The target is a bacterial gamma-glutamylcyclotransferase AIG2-like domain-containing protein.

Target sequence: MTKKYYAAYGSNLNIAAMRRRCPEAEIAGTAELKNYALVCKGLPPRVFLTLEPQAGGGIPLGIWAVTARDEAALDRYEDHPALYRKETVRVRLKTRDSGRAAHVDAFLYIMAEGMPEGTPDDAYRALCRAGFRDFGFDEHILDRPFKING

Starting minibinder sequence: MKTPEDDLAEYLADLAELAVKLKRFFSGKVTEEEREEFKKYFNEYMARKEKRTAEETGIDDPTDFWFA

Predicted complex (target, then binder):
């Protein structure tokens, strides 16, 4: 049975929430996604994180090892392919336990083009900040996407 | 009482409608009226998704349904 790597950058960094969604998922480690930026898009009050290409940009990723059942649940959670499309990126995975690194393919979700930028509500922002804390990421990375979308 | 098959069928129908509406909303110029109609539809879609998920899990916490 082959597990796949899933790259989370927002609310699915929250370990408690991800465990409820994907009970077979395990944390594999962290990575960086280069040449992308975090941005919030949607239609208020339904505004969520997504990614846009940005030369020179970079964001932290939490990497989960997921089963096919977990991936099906994620696809449903993300309303794939209608709302979020799935893309595969190659990242340098730093494992949680050893700190060893290897390049792997990981899939991630990106919101369909055309939604306007906006500001998420307080509860969504808090969920994402807790996820950043769970993975040991600098929460201030979220200040820009949460502040400039208004 | 809904079965898992009924829940899946409802989800797939909702997702298919969302895909059609998103394609129309994004494929060209929309009037302000059309934009407001889509916003209302999308918020209702999200409310249905949240309710369906809460019924399936027994947890009434909208944070379990938020994207990304």
């Amino acid at each position: 049975m082959t597990k796949k790597y899933y790259a989370a950058y927002g609310s699915n960094l929250n370990i408690a929430a991800m465990r409820r969604r994907c009970p077979e998922a395990e944390i594999a480690g962290t990575a960086e996604l280069k040449n992308y930026a975090l941005v919030c898009k949607g239609l208020p009050p339904r505004v969520f994180l997504t990614l846009e290409p940005q030369a020179g940009g970079g964001i932290p990723l939490g990497i989960w090892a997921v089963t096919a059942r977990d991936e099906a649940a994620l696809d449903r959670y993300e309303d794939h392919p209608a709302l979020y499309r799935k893309e595969t990126v190659r990242v340098r995975l730093k494992t949680r336990d050893s700190g060893r690194a290897a390049h792997v393919d990981a899939f991630l979700y990106i919101m369909a083009e055309g939604m306007p930028e906006g500001t998420p509500d307080d509860a969504y922002r808090a969920l994402c900040r807790a996820g950043f804390r769970d993975f040991g990421f600098d929460e201030h990375i979220l200040d820009r996407p949460f502040k400039i979308n208004g | 009482m809904k079965t898992p098959e009924d829940d899946l069928a409802e989800y797939l129908a909702d997702l298919a409608e969302l895909a059609v509406k998103l394609k129309r909303f994004f494929s060209g110029k929309v009037t302000e009226e059309e934009r407001e109609e889509f916003k209302k539809y999308f918020n209702e879609y999200m409310a249905r998704k949240e309710k369906r998920t809460a019924e399936e899990t027994g947890i009434d916490d909208p944070t379990d349904f938020w994207f990304a």

All structures and effects on binding described here are computed, not measured.

Step 1. The starting design is the first template, the design on which changes are made and judged. Its loop residue Ile59 rests against target Arg20. What does p.Ile59Tyr do?

Prediction: Binding is expected to stay about the same, and the template is kept. Tyrosine also meets Arg20, so the ring apparently adds little.

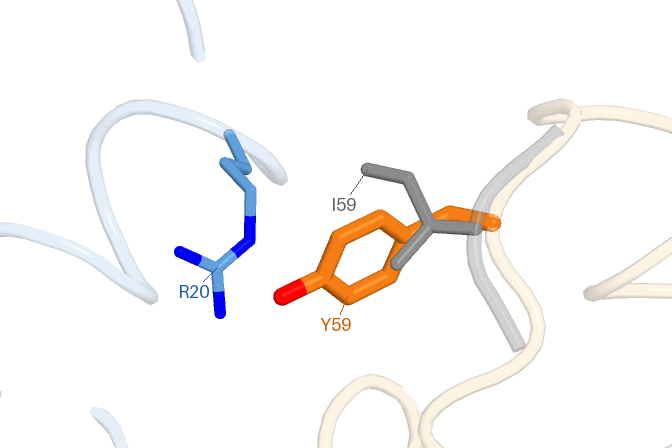
The p.Ile59Tyr change, with the old side chain in gray, the new one in orange and target Arg20 in blue. The close-ups each come from a single predicted structure, whose polar contacts are dashed; the text follows the consensus of the predictions, so the two can differ.

Step 2. Thr53, in the binder's second helix, has no steady contact with the target. How does p.Thr53Glu fare?

Prediction: Predicted binding is essentially unchanged, so threonine stays. Glu53 forms a salt bridge with target Arg21, whose benefit may be offset by the cost of stripping water from the charges.

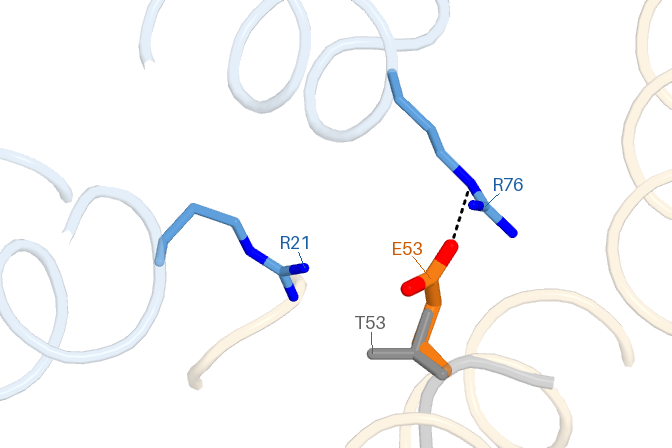
The p.Thr53Glu change with target Arg21 and Arg76.

Step 3. Binder loop residue Phe67 touches target Phe48, Tyr77, Glu78, Asp79, Leu83 and Tyr84, and its backbone hydrogen-bonds to Ser11 and Tyr124. What follows from p.Phe67Pro?

Prediction: The change is predicted to improve binding and enters the template. Proline retains only the contacts with Phe48, Glu78, Tyr84 and Tyr124, while binder Asn43 gains a hydrogen bond to target Arg46. Proline restricts backbone motion, which may hold the tail in a suitable shape.

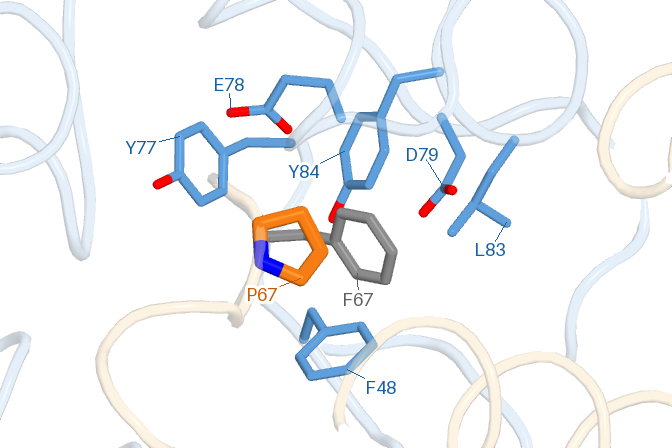
The p.Phe67Pro change among target Phe48, Tyr77, Glu78, Asp79, Leu83 and Tyr84.

Step 4. Leu18, in the binder's first helix, leans on target Ala82. What is the effect of p.Leu18Ala?

Prediction: This variant is predicted to bind more weakly, so leucine stays. Alanine hardly reaches Ala82, binder Leu15 loses contact with it, and binder Lys49 loses its salt bridge to target Asp79. Leucine's length probably helps seat the helix.

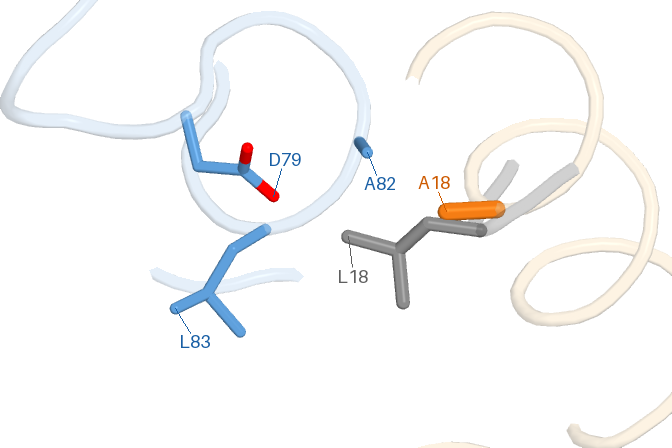
The p.Leu18Ala change near target Asp79, Ala82 and Leu83.

Step 5. Binder Leu18 meets target Ala82, while binder loop residue Asp64 makes a salt bridge to target Arg20 and a backbone hydrogen bond to Arg21. What about p.Leu18Val/p.Asp64Ser?

Prediction: The pair is predicted to impair binding and is set aside. Valine only grazes Ala82, and serine keeps the backbone bond without the salt bridge. Shortening residue 18 is again a plausible cause, though the changes are not separated.

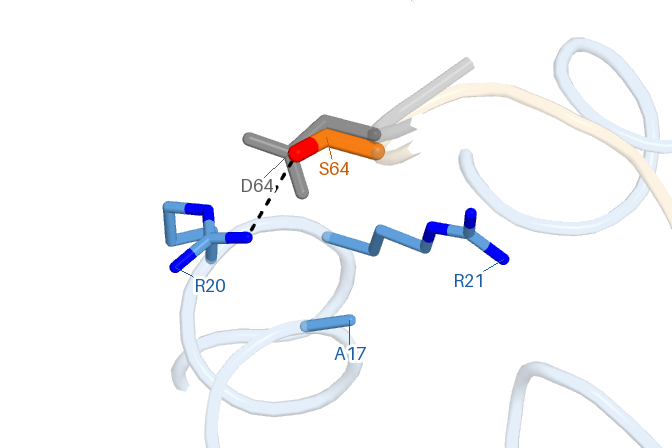
The p.Asp64Ser change beside target Ala17, Arg20 and Arg21.

Step 6. Phe42, in the binder's second helix, sits among target Leu43, Leu83 and Met115. What happens with p.Phe42Arg?

Prediction: The variant is predicted to bind far more weakly, and phenylalanine stays. No reliable bound arrangement emerges, so the new contacts are unknown. Placing a charge among hydrophobic side chains is the likely problem.

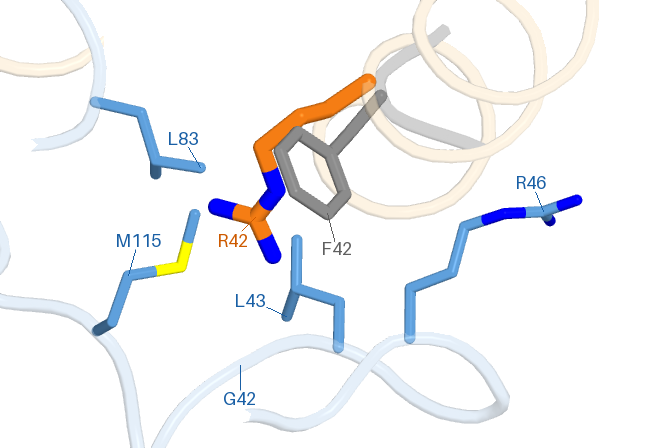
The p.Phe42Arg variant laid onto the template's pose, with target Leu43, Arg46, Leu83 and Met115.

Step 7. Binder Lys39, in the same helix, lies against target Leu43. Does the charge reversal p.Lys39Glu matter?

Prediction: It makes little difference to computed binding and is not kept. Glutamate still touches Leu43, suggesting that this contact uses the side chain's carbon stem rather than its charge.

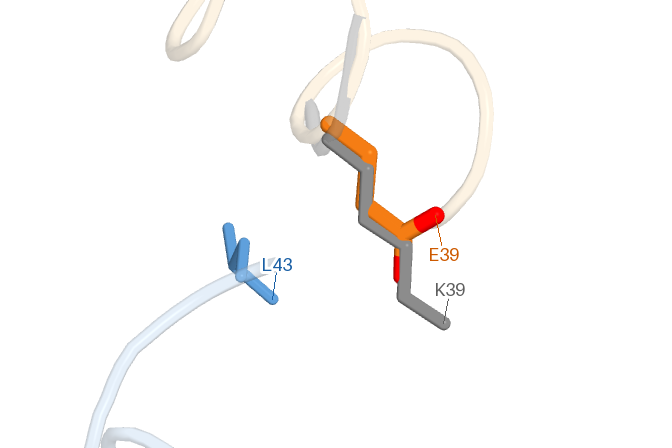
The p.Lys39Glu change next to target Leu43.

Step 8. Binder Pro67 contacts target Phe48, Glu78 and Tyr84, with a backbone hydrogen bond to Tyr124. How does p.Pro67Tyr compare?

Prediction: The two are predicted to bind about equally, so proline remains. Tyrosine recovers the earlier phenylalanine's contacts and adds a hydrogen bond to target Asp79. That bond may make up for the loss of proline's rigidity.

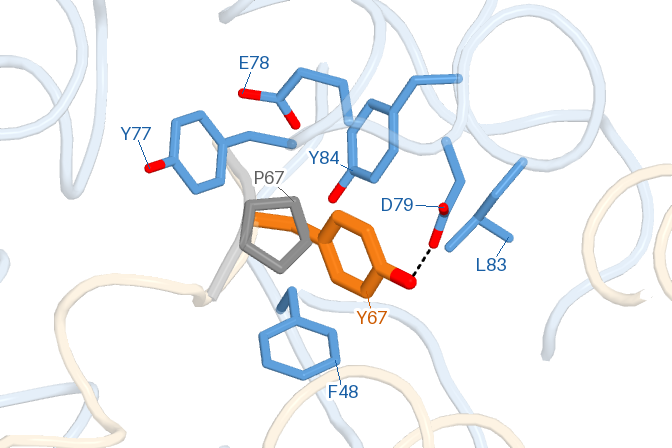
The p.Pro67Tyr change among target Phe48, Tyr77, Glu78, Asp79, Leu83 and Tyr84.

Step 9. Trp66, in the binder's tail, touches target Phe48, Asp121, Ala123 and Tyr124, and its backbone bonds to Ser11 and Arg21. What does p.Trp66Pro do?

Prediction: Modelled binding holds roughly level, and tryptophan stays. Proline keeps those backbone bonds and meets target Phe48, Tyr124 and Leu127, although neighbouring tail residues lose some contacts. The large ring seems dispensable.

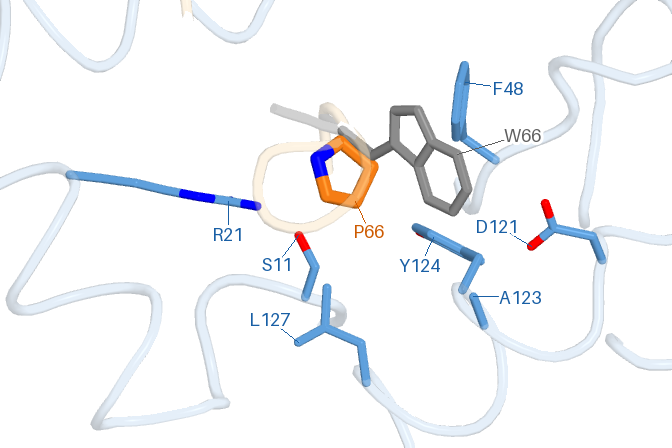
The p.Trp66Pro change with target Ser11, Arg21, Phe48, Asp121, Ala123, Tyr124 and Leu127.

Step 10. In the binder's second helix, Phe38 and Phe42 both contact target Leu43 and Met115, and Phe42 also reaches Leu83. How does p.Phe38Asn/p.Phe42Lys fare?

Prediction: Together the changes are predicted to impair binding severely, and neither is kept. The binder cannot be placed with confidence. As with arginine at position 42, polar groups probably suit this hydrophobic patch poorly, though each change's share is unknown.

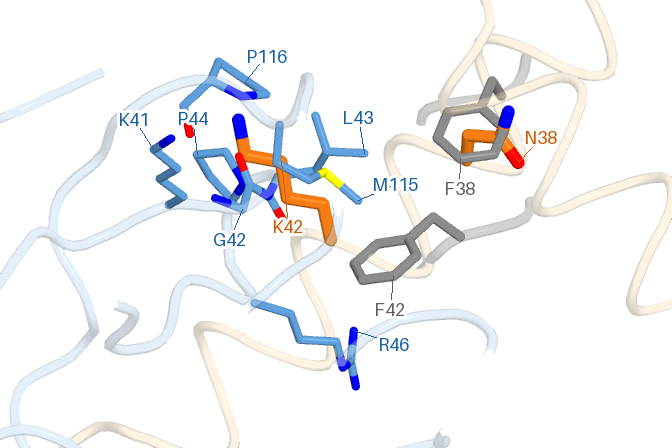
The p.Phe38Asn/p.Phe42Lys variant laid onto the template's pose, with target Leu43, Pro44, Arg46, Met115 and Pro116.

Step 11. Phe65, in the binder's tail, only brushes target Arg21 and Tyr77. What comes of p.Phe65Ala?

Prediction: The variant is predicted to bind more tightly and becomes the template. Alanine just skims Tyr77, and binder residues 64, 66 and 68 lose some backbone hydrogen bonding. The contacts do not explain the gain.

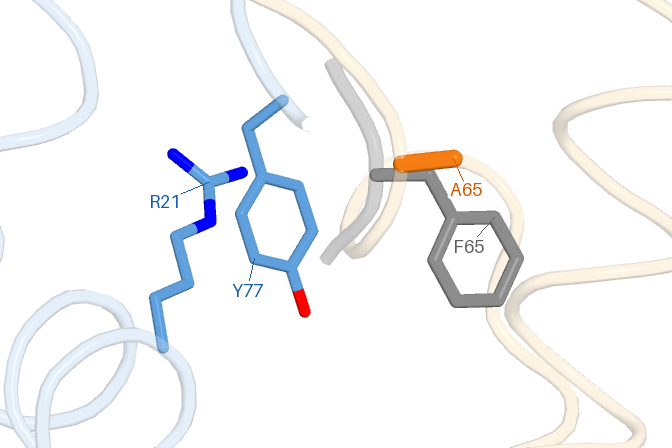
The p.Phe65Ala change near target Arg21 and Tyr77.

Step 12. Binder Lys39 touches target Leu43, and binder Asp64 pairs with target Arg20. What is the effect of p.Lys39Gln/p.Asp64Leu?

Prediction: This combination is predicted to improve binding, and both changes carry forward. Glutamine keeps the Leu43 contact and hydrogen-bonds to the backbone of target Pro44. Leucine lies along target Arg20 and Arg21, its backbone bonding to the latter. Arginine's stem offers nonpolar surface, which may suit leucine, but either change could supply the gain.

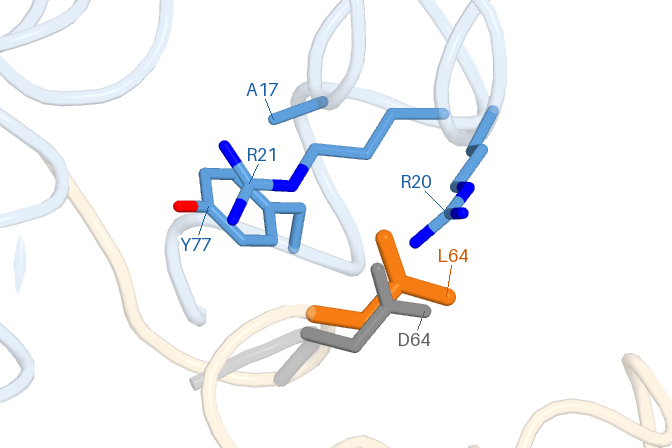
The p.Asp64Leu change with target Ala17, Arg20, Arg21 and Tyr77.

Step 13. The binder's C-terminal Ala68 touches target Tyr84 and makes backbone hydrogen bonds with Ser11 and Glu78. What happens with p.Ala68Lys?

Prediction: Lysine is predicted to impair binding greatly, so alanine stays. Of those contacts, only the bond to Glu78 survives. The long side chain probably does not fit, despite the nearby negative charge.

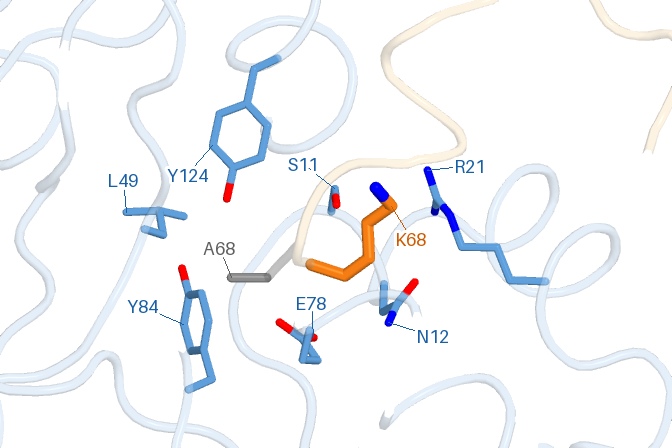
The p.Ala68Lys change among target Ser11, Asn12, Leu49, Glu78, Tyr84 and Tyr124.

Step 14. Binder Phe38 rests on target Leu43 and Met115. How does p.Phe38His compare?

Prediction: With histidine the design is predicted to bind more weakly, and the template stands. The new ring scarcely meets Leu43 and loses Met115, suggesting that it is too small or too polar for this patch.

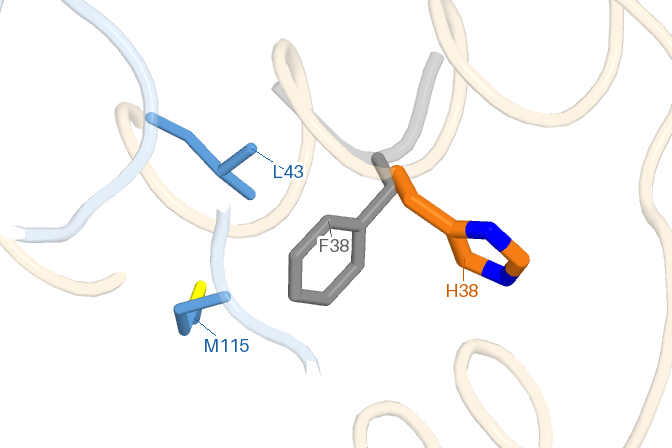
The p.Phe38His change beside target Leu43 and Met115.

Step 15. In the binder's first helix, Tyr11 contacts target Arg76, and Leu22 contacts target Ala82 and Leu83. What does p.Tyr11Gln/p.Leu22Tyr do?

Prediction: The pair is predicted to impair binding and is dropped. Glutamine still meets Arg76. Tyr22 touches target Leu83, Ala112 and Met115 and hydrogen-bonds to the backbones of Ala112 and Glu113, both of which binder Phe26 no longer reaches. Tyrosine may crowd this site, or losing the ring at position 11 may be costly.

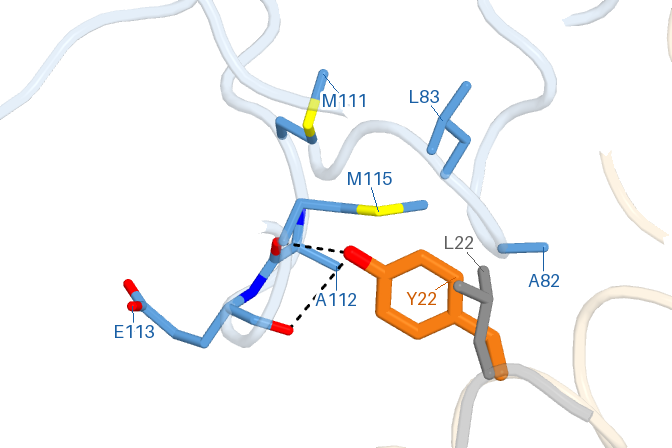
The p.Leu22Tyr change with target Ala82, Leu83, Ala112, Glu113 and Met115.

Step 16. Also in the binder's first helix, Asp7 makes no lasting target contact, while Phe26 spans target Ala112, Glu113, Gly114 and Met115. What follows from p.Asp7Phe/p.Phe26Leu?

Prediction: The variant is predicted to bind more tightly and becomes the template. Phe7 lightly brushes target Arg76, Leu26 keeps Gly114 and Met115, and binder Phe25 now reaches Met115 as binder Phe38 leaves it. Repacking around this methionine may help, although neither change is tested alone.

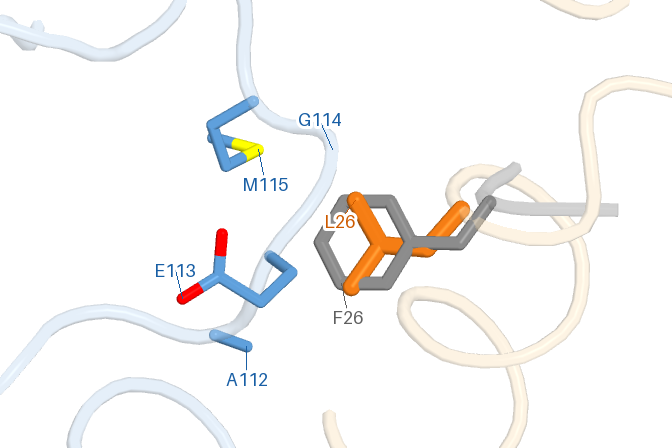
The p.Phe26Leu change near target Ala112, Glu113, Gly114 and Met115.

Step 17. Binder Ala68 still touches target Tyr84 and bonds through its backbone to Ser11 and Glu78. How does p.Ala68Phe fare?

Prediction: Phenylalanine is predicted to impair binding, and alanine stays. It lies against target Asn12 and Glu78, but the backbone bonds and the Tyr84 contact disappear. As with lysine, bulk probably displaces the chain's end.

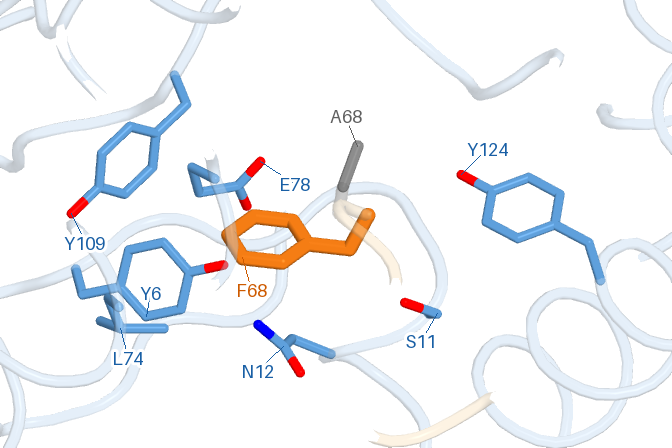
The p.Ala68Phe change among target Ser11, Asn12, Glu78 and Tyr124.

The best design overall comes from step 16 and is predicted to bind far more tightly than the start. It carries p.Asp7Phe/p.Phe26Leu/p.Lys39Gln/p.Asp64Leu/p.Phe65Ala/p.Phe67Pro.

Final sequence: MKTPEDFLAEYLADLAELAVKLKRFLSGKVTEEEREEFQKYFNEYMARKEKRTAEETGIDDPTLAWPA

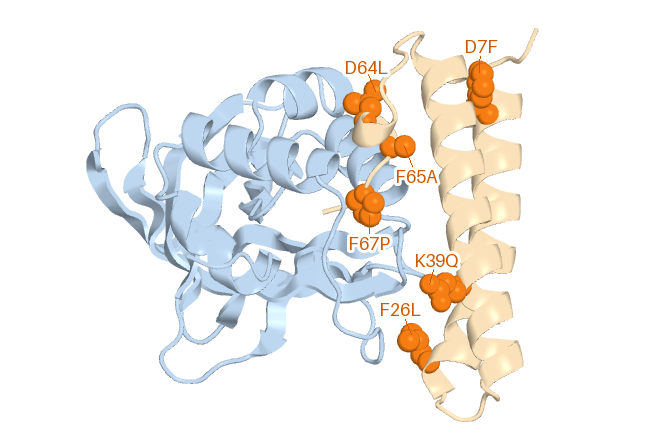
The whole final complex, with the target in pale blue, the binder in pale orange and side chains that differ from the start as orange spheres.

The predictions favor a binder whose helices present large hydrophobic side chains to target Leu43, Ala82, Leu83 and Met115. The clearest cases are phenylalanine at binder positions 38 and 42 and leucine at 18, supported in the model by Leu15, Leu22, Phe25 and Leu26. Alongside them, binder Lys49, Glu50 and Glu56 pair with target Asp79, Arg46 and Arg76, respectively, though no step changes these residues.

In the binder's tail, the predictions favor alanine at 65, proline or tyrosine at 67, and alanine at 68, whose small size seems to let the backbone reach target Ser11 and Glu78. Binder Gln39 with Leu64, and Phe7 with Leu26, are supported only as pairs, while positions 53, 59 and 66 tolerate the alternatives tried. The predictions argue against shortening residue 18, making 38 polar, putting a positive charge at 42 or enlarging 68.